The target is a bacterial CdiI immunity protein domain-containing protein.

Target sequence: MNEHNDIDGGEESPRALTYWWCAGFGDTLIWSRLDVLDSGIAEVFGATGEYLRYDDENAARMALLDAEFREFDGLDEDDAAVMGFDLDSMDVPRGDSDEELLPRMVHKIARGLG

Starting minibinder sequence: SADAASRFADLFVVVIFNVEEAIKENGKISEKEIQEILESIRKKAKELLSKLPGVSEKRKREFIKELLKEAERVLREAQ

The two are predicted to dock like this:
Amino acid sequence: MNEHNDIDGGEESPRALTYWWCAGFGDTLIWSRLDVLDSGIAEVFGATGEYLRYDDENAARMALLDAEFREFDGLDEDDAAVMGFDLDSMDVPRGDSDEELLPRMVHKIARGLG
Amino acid sequence: SADAASRFADLFVVVIFNVEEAIKENGKISEKEIQEILESIRKKAKELLSKLPGVSEKRKREFIKELLKEAERVLREAQ
Repeated sequence: MNEHNDIDGGEESPRALTYWWCAGFGDTLIWSRLDVLDSGIAEVFGATGEYLRYDDENAARMALLDAEFREFDGLDEDDAAVMGFDLDSMDVPRGDSDEELLPRMVHKIARGLG
Repeated sequence: SADAASRFADLFVVVIFNVEEAIKENGKISEKEIQEILESIRKKAKELLSKLPGVSEKRKREFIKELLKEAERVLREAQ
């Protein structure tokens, strides 16, 4: 049974924009996820499993910077080296749910090449 | 403040994660290793917390005490 489906693009509710942030603690990397909702409200999902809400993206970004996090997509090789990891060997946490993501939001840097 | 609480929580998570990783890597942890790990944690936590504005020295000491208590508990369970 074929369904004719012309509904896509601008007809769905806008989704959150997601930005991963990371911070180094010696040989350990910790992650936070910044979600910017269509309303302009921002939420930060941290490695503790808590969600913190902010009035807007800028407020959330300032809080992350104050906590010494840096946005992953904005790092270059020199930034990553200062934080203690190789940018080419690093990727953001992956998972199908926040519960699955949580244990992956803290890990050792560059240890498990084997 | 919310910022200070977030930084405490992040530090706590990282420290306990590293204790658990040390246990996995060694299997057995000697008393000497426990004391070295706890001293390393105390020093690093004190250094990082010394730079937090708006947090009393009493609150910093209480946090370090709680952190070290939990780290020691986890380490000793692996003995």

All structures and outcomes here are computed predictions, and none has been checked by experiment.

The first design carries K44D, in the binder's second helix, where the lysine makes no steady contact with the target. It ranks higher than the start and becomes the working design. The aspartate makes no steady contact either, so the interface contacts do not explain the gain.

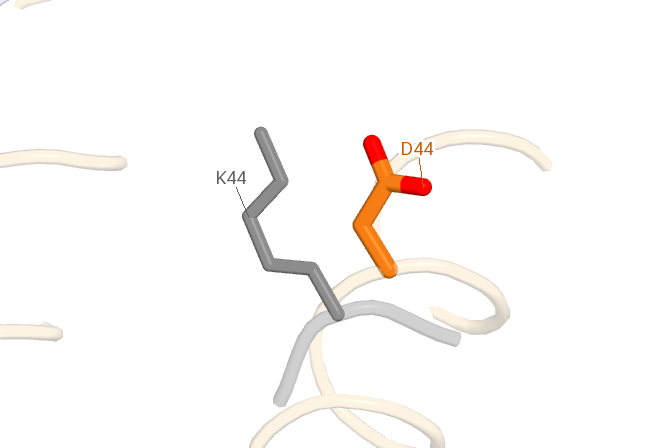
K44D has no target residue near enough to draw; close-ups show the old side chain in gray, the new one in orange and target residues in blue. Only one of the repeated predictions is pictured each time, with dashes for its possible hydrogen bonds; the discussion ignores those that don't recur across predictions.

A9Y, in the binder's first helix, replaces an alanine that only grazes target T48. The predicted effect is negative, and A9 stays. The tyrosine rests against T48, and binder D3 picks up a contact with target A63. Added contact is not necessarily an improvement, and the ring may be awkward to accommodate here.

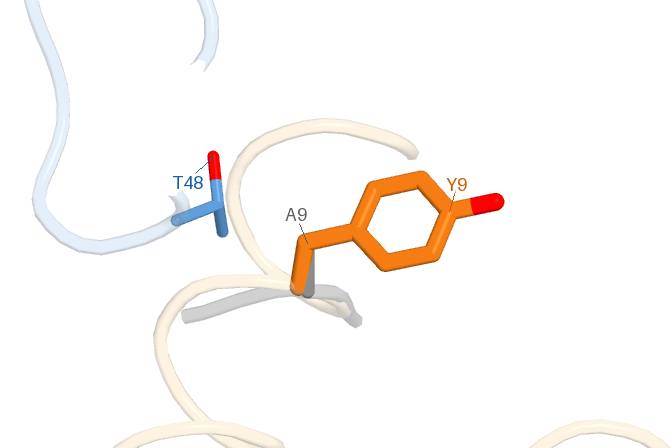
A9Y is shown beside target T48.

V14E and F17I change the first helix together. Binder V14 sits against target F25, T28 and I30, while F17 lies on target T28, V106, H107 and K108. This design scores far below the working design and is dropped. It cannot be placed on the target with confidence. Burying a charge and losing an aromatic ring are both plausible costs, but their effects cannot be separated.

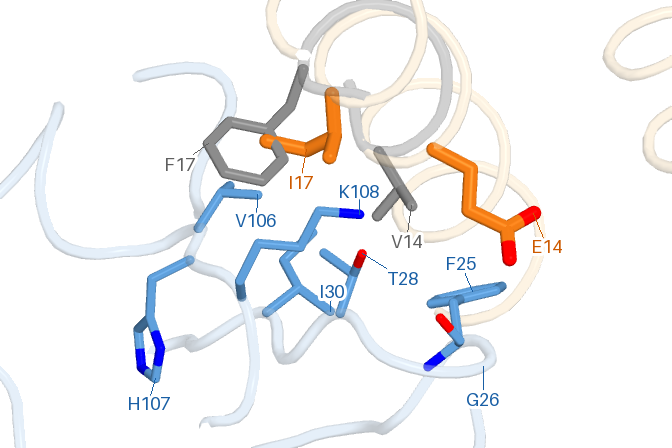
V14E and F17I are laid onto the earlier design's pose, near target F25, T28, I30, V106, H107 and K108.

The next design pairs F17Y with N18Y. Binder F17 covers target T28 and the strand from V106 to K108, and its neighbor N18 hydrogen-bonds to target T28 and K108. The result is a far poorer predicted binder, and neither edit is kept. No reliable pose emerges. A bulky ring at position 18 may be unable to reproduce the asparagine's bonds, though the pair does not isolate that edit.

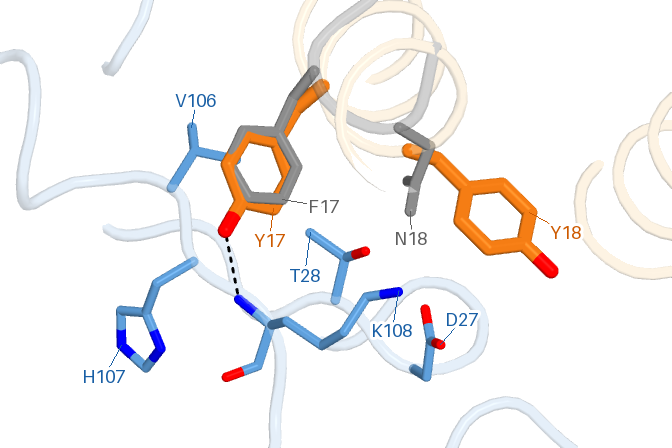
F17Y and N18Y appear with target D27, T28, V106, H107 and K108.

R7E and E21D lie toward opposite ends of the first helix. In the working design, R7 touches target A67 and E21 touches target K108. The pair ranks far lower and is set aside. Its placement is too uncertain to read contacts from. One possibility is that reversing the charge at position 7 creates repulsion near the target's acidic D66 and E68.

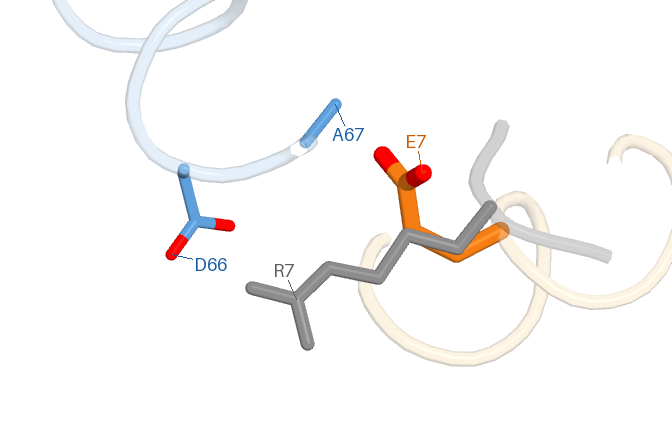
R7E is overlaid on the earlier design's pose, beside target D66 and A67.

S6R and L11F come next, both in the first helix. Binder S6 has no steady partner on the target, and L11 leans on target F25. The predicted effect is positive, and both edits join the working design. R6 now reaches target A67, while F11 keeps the contact with F25. The arginine's longer reach or the pairing of aromatic rings could account for the gain, and neither edit can take the credit alone.

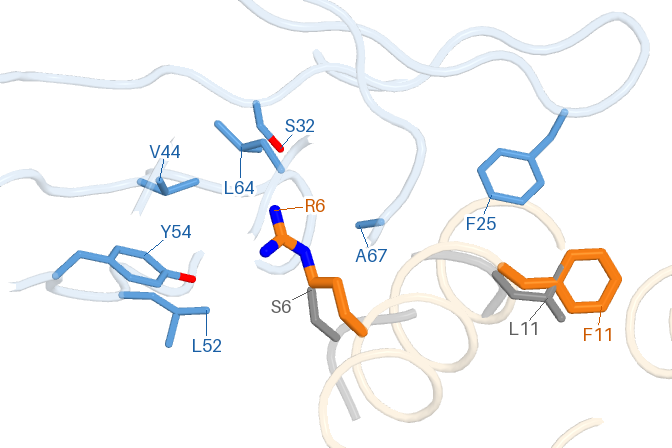
S6R and L11F are shown with target residues including F25, S32, L64 and A67.

D3A removes an aspartate near the binder's N-terminus that lies against target D66, another negative residue. This design scores above the working design and replaces it. The alanine only brushes D66, and binder R6 gains a hydrogen bond to target S32. Relief of charge repulsion is the likely reason, perhaps helped by that bond. Giving up a contact can pay when its chemistry is mismatched.

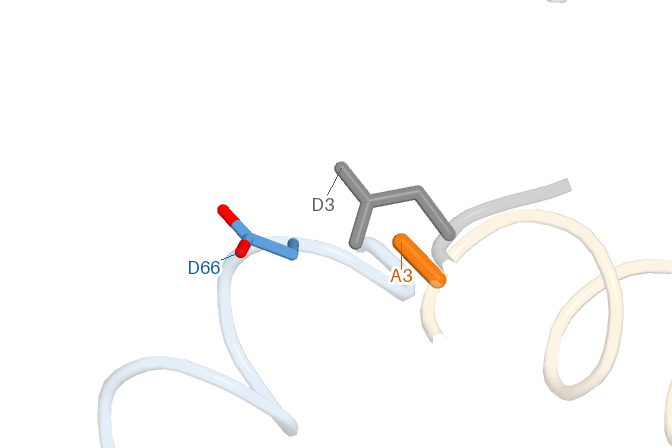
D3A is drawn next to target D66.

N18D puts a carboxylate in place of the binder amide that hydrogen-bonds to target T28 and K108. The predicted effect is strongly negative, so N18 stays. The aspartate still bonds to T28 and forms a salt bridge with K108, which leaves the drop unexplained by the contacts. Possibly the site favors a neutral group that can both donate and accept hydrogen bonds and is easier to pull out of water.

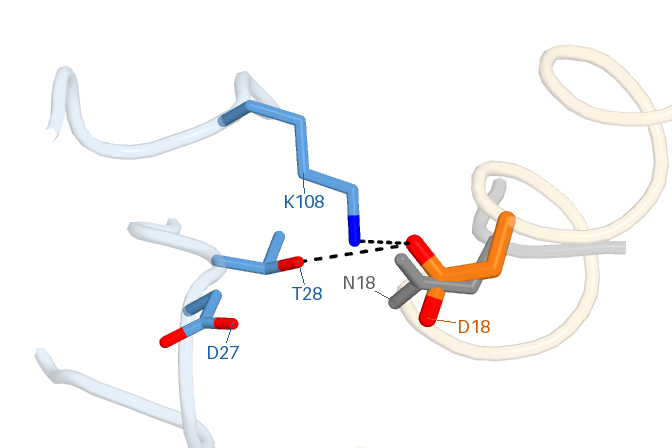
N18D appears among target D27, T28 and K108.

F17Y, now on its own, adds a hydroxyl to the binder ring lying on target T28, V106, H107 and K108. The design ranks about the same, and the working design keeps F17. The tyrosine holds the same packing and adds a hydrogen bond to the K108 backbone, while binder E21 loses touch with K108. These changes may offset each other. The tolerance for tyrosine also points to N18Y as the likelier cause of the earlier pair's drop.

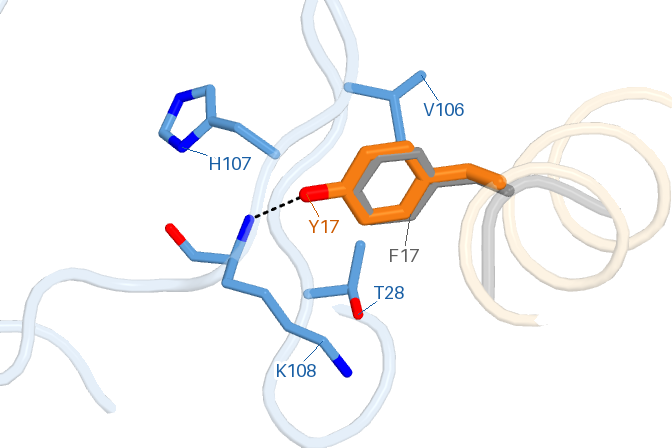
F17Y is shown against target T28, V106, H107 and K108.

F17V exchanges that same ring, which spans target T28 and V106 to K108, for a short branched side chain. This is a much poorer predicted binder and is not kept. The prediction no longer settles on a trustworthy pose. Valine probably cannot cover the surface that a flat ring does, and it is less comfortable in a helix. Hydrophobic character alone seems insufficient here.

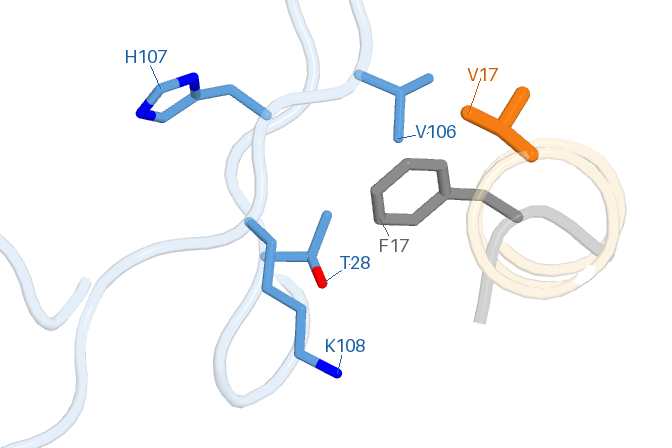
F17V is drawn with target T28 and V106 to K108.

Another design combines F8M and E21D in the first helix. Binder F8 has no lasting target contact, and E21 rests on target K108. The pair ranks higher, and both edits are carried forward. M8 remains out of steady contact, while D21 keeps K108 and forms a salt bridge with target R111, in a loop. That bridge is an appealing explanation, although an indirect contribution from M8 cannot be excluded. The result also casts suspicion on R7E in the earlier design containing E21D.

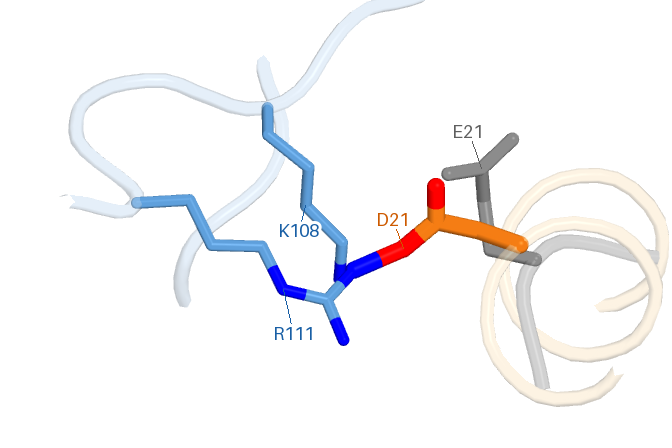
E21D appears with target K108 and R111.

D10Y alters a first-helix aspartate that nestles against target F25, I30 and F69. The design scores below the working design, and D10 remains. The tyrosine touches target I30, T48 and F69 but leaves F25. Binder A3 also loses target D66, and R6 loses both its bond to target S32 and its contact with A67. Although the surroundings look inviting for a ring, the replacement seems to unsettle the beginning of the helix.

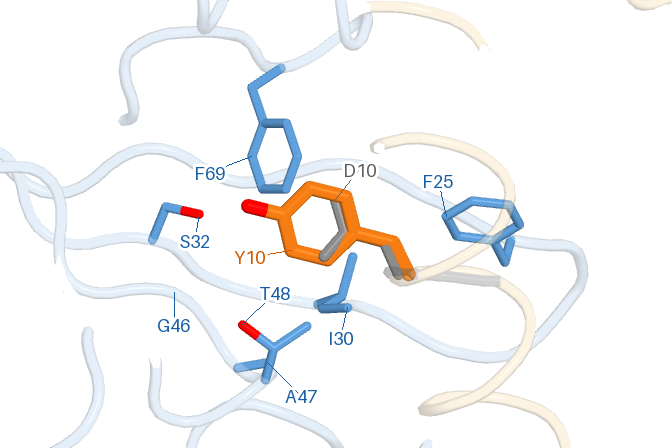
D10Y is shown with target residues including F25, I30, S32, T48 and F69.

D10N and F11M edit adjacent binder residues: D10 meets target F25, I30 and F69, and F11 also meets F25. Together they rank far lower and are discarded. N10 keeps I30 and F69, and M11 keeps F25. Binder R7 gains a hydrogen bond to the backbone of target D66 but comes off F25, and R6 again loses its bond to target S32. The charge of D10 may help position these arginines, though losing the F11 ring could matter too.

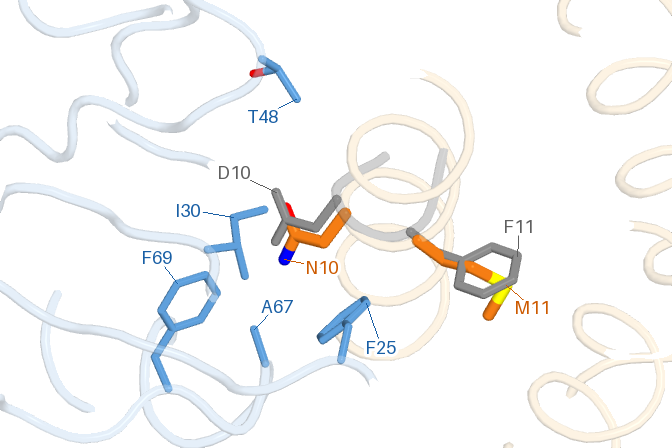
D10N and F11M are drawn near target F25, I30, T48, A67 and F69.

V13F enlarges a first-helix residue that sits on target T48, in a loop. The predicted effect is large and negative, and the valine is retained. The phenylalanine spreads over target A47, T48 and V106, but binder N18 loses its hydrogen bond to target K108. The extra bulk may shift the helix enough to spoil the fit farther along.

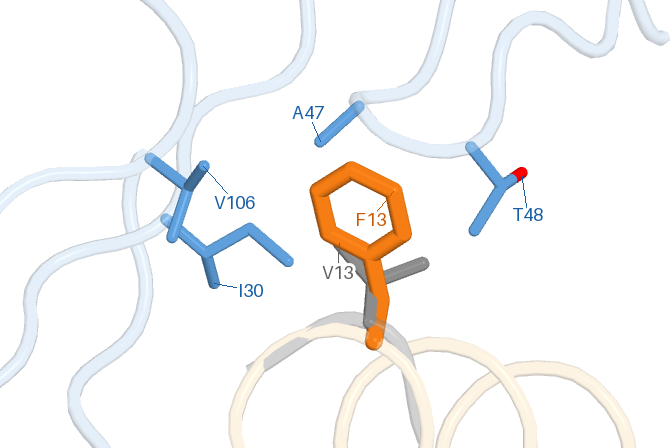
V13F appears alongside target I30, A47, T48 and V106.

D10L comes with E25K, farther along the first helix. Binder D10 lies against target F25, I30 and F69, whereas E25 only skims target R111. This design scores far below the working design, which stays unchanged. L10 keeps the aspartate's packing partners, and K25 makes no steady contact. Binder R6 loses its bond to target S32, and both F17 and D21 lose their packing against target K108. Every replacement of D10 has coincided with loss of the S32 bond, suggesting an organizing role for the carboxylate. A lysine near the positive R111 may add a separate cost.

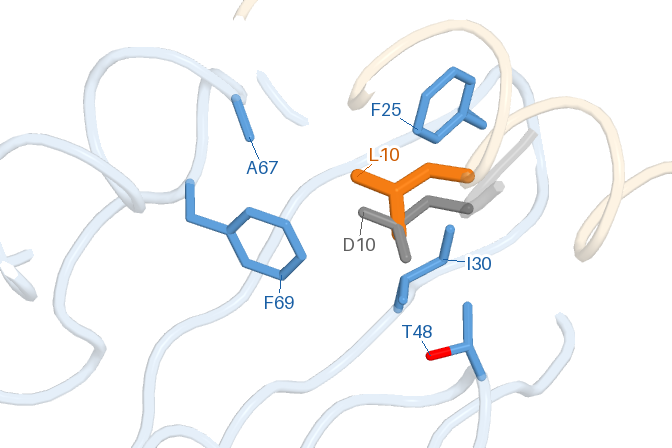
D10L is shown among target F25, I30, T48, A67 and F69.

V14A trims the binder valine that fits against target F25, T28 and I30. It gives a poorer predicted binder and is not adopted. The alanine reaches only F25, although binder V13 gains contact with target V106. The missing methyl groups probably leave this patch of the target's strands underfilled.

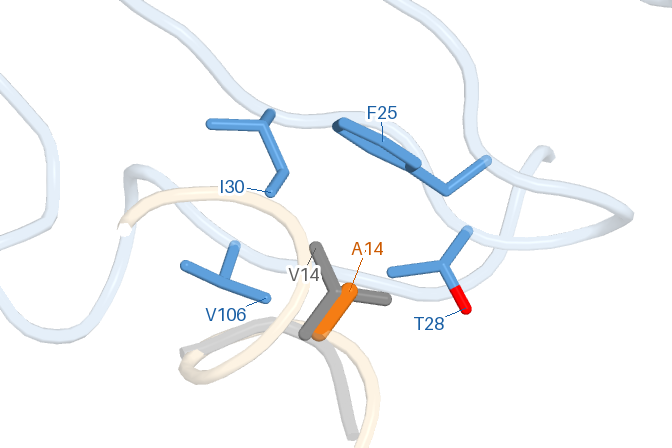
V14A is drawn with target F25, T28, I30 and V106.

R7Y replaces a binder arginine that now lies along target F25, A67 and E68 and forms a salt bridge with E68. The design ranks much lower, so R7 stays. The tyrosine still touches F25 and E68, but the bridge and the A67 contact are gone. This position appears to need positive charge as well as reach, which also fits the design containing R7E.

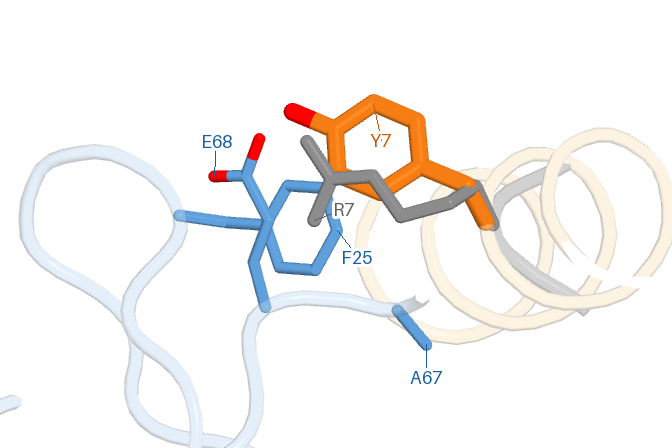
R7Y appears next to target F25, A67 and E68.

A9L lengthens the binder alanine that lightly touches target T48. The predicted effect is about neutral, and the working design keeps A9. The leucine settles on T48, while binder V13 moves from target T48 to I30 and D21 loses its packing on target K108. The edit seems to redistribute contacts without a net benefit.

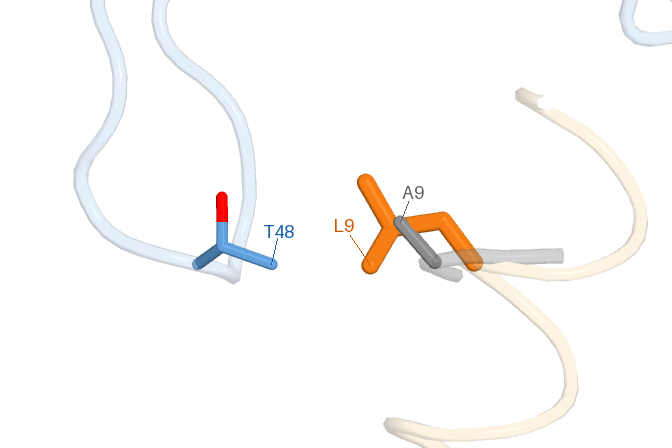
A9L is shown beside target T48.

The best design overall carries D3A, S6R, F8M, L11F, E21D and K44D. It ranks far higher than the start, and its interface is predicted with confidence.

Final sequence: SAAAARRMADFFVVVIFNVEDAIKENGKISEKEIQEILESIRKDAKELLSKLPGVSEKRKREFIKELLKEAERVLREAQ

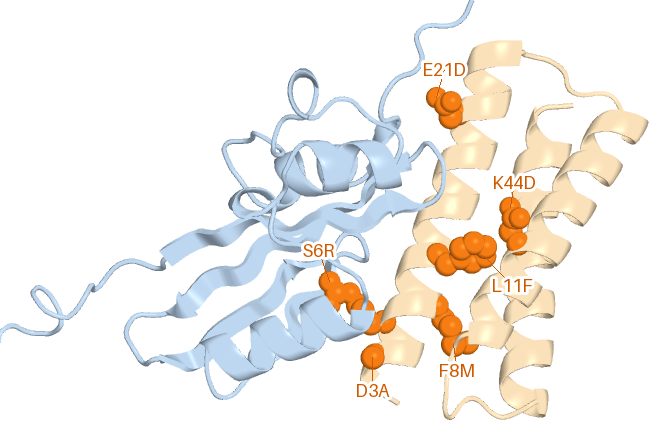
The whole final complex shows the target in pale blue and the binder in pale orange, with side chains that differ from the start as orange spheres.

Against this target, the predictions favor an interface carried by the binder's first helix, with a closely fitted center. Position 17 calls for an aromatic ring, phenylalanine or tyrosine, over target T28 and V106 to K108. Valine suits position 14, against target F25, T28 and I30, and also position 13, against target T48. A neutral asparagine at position 18 supplies hydrogen bonds to target T28 and K108. Phenylalanine at position 11 fits against target F25, although its benefit is seen only together with S6R.

Around that center, the predictions favor well-placed charges. Binder R7 pairs with target E68, and an uncharged alanine at position 3 avoids repelling target D66. Binder R6 reaches target S32 and A67, apparently supported by D10, which is worth keeping despite its hydrophobic neighbors. Binder D21 pairs with target R111, though its gain comes in a design that also carries F8M.

The predictions argue against shrinking binder positions 14 or 17, putting large rings at 9, 10 or 13, making position 18 acidic, or removing the positive charge at 7. Several of those edits add a local contact and still rank lower, so each side chain is best judged by what happens along the whole helix.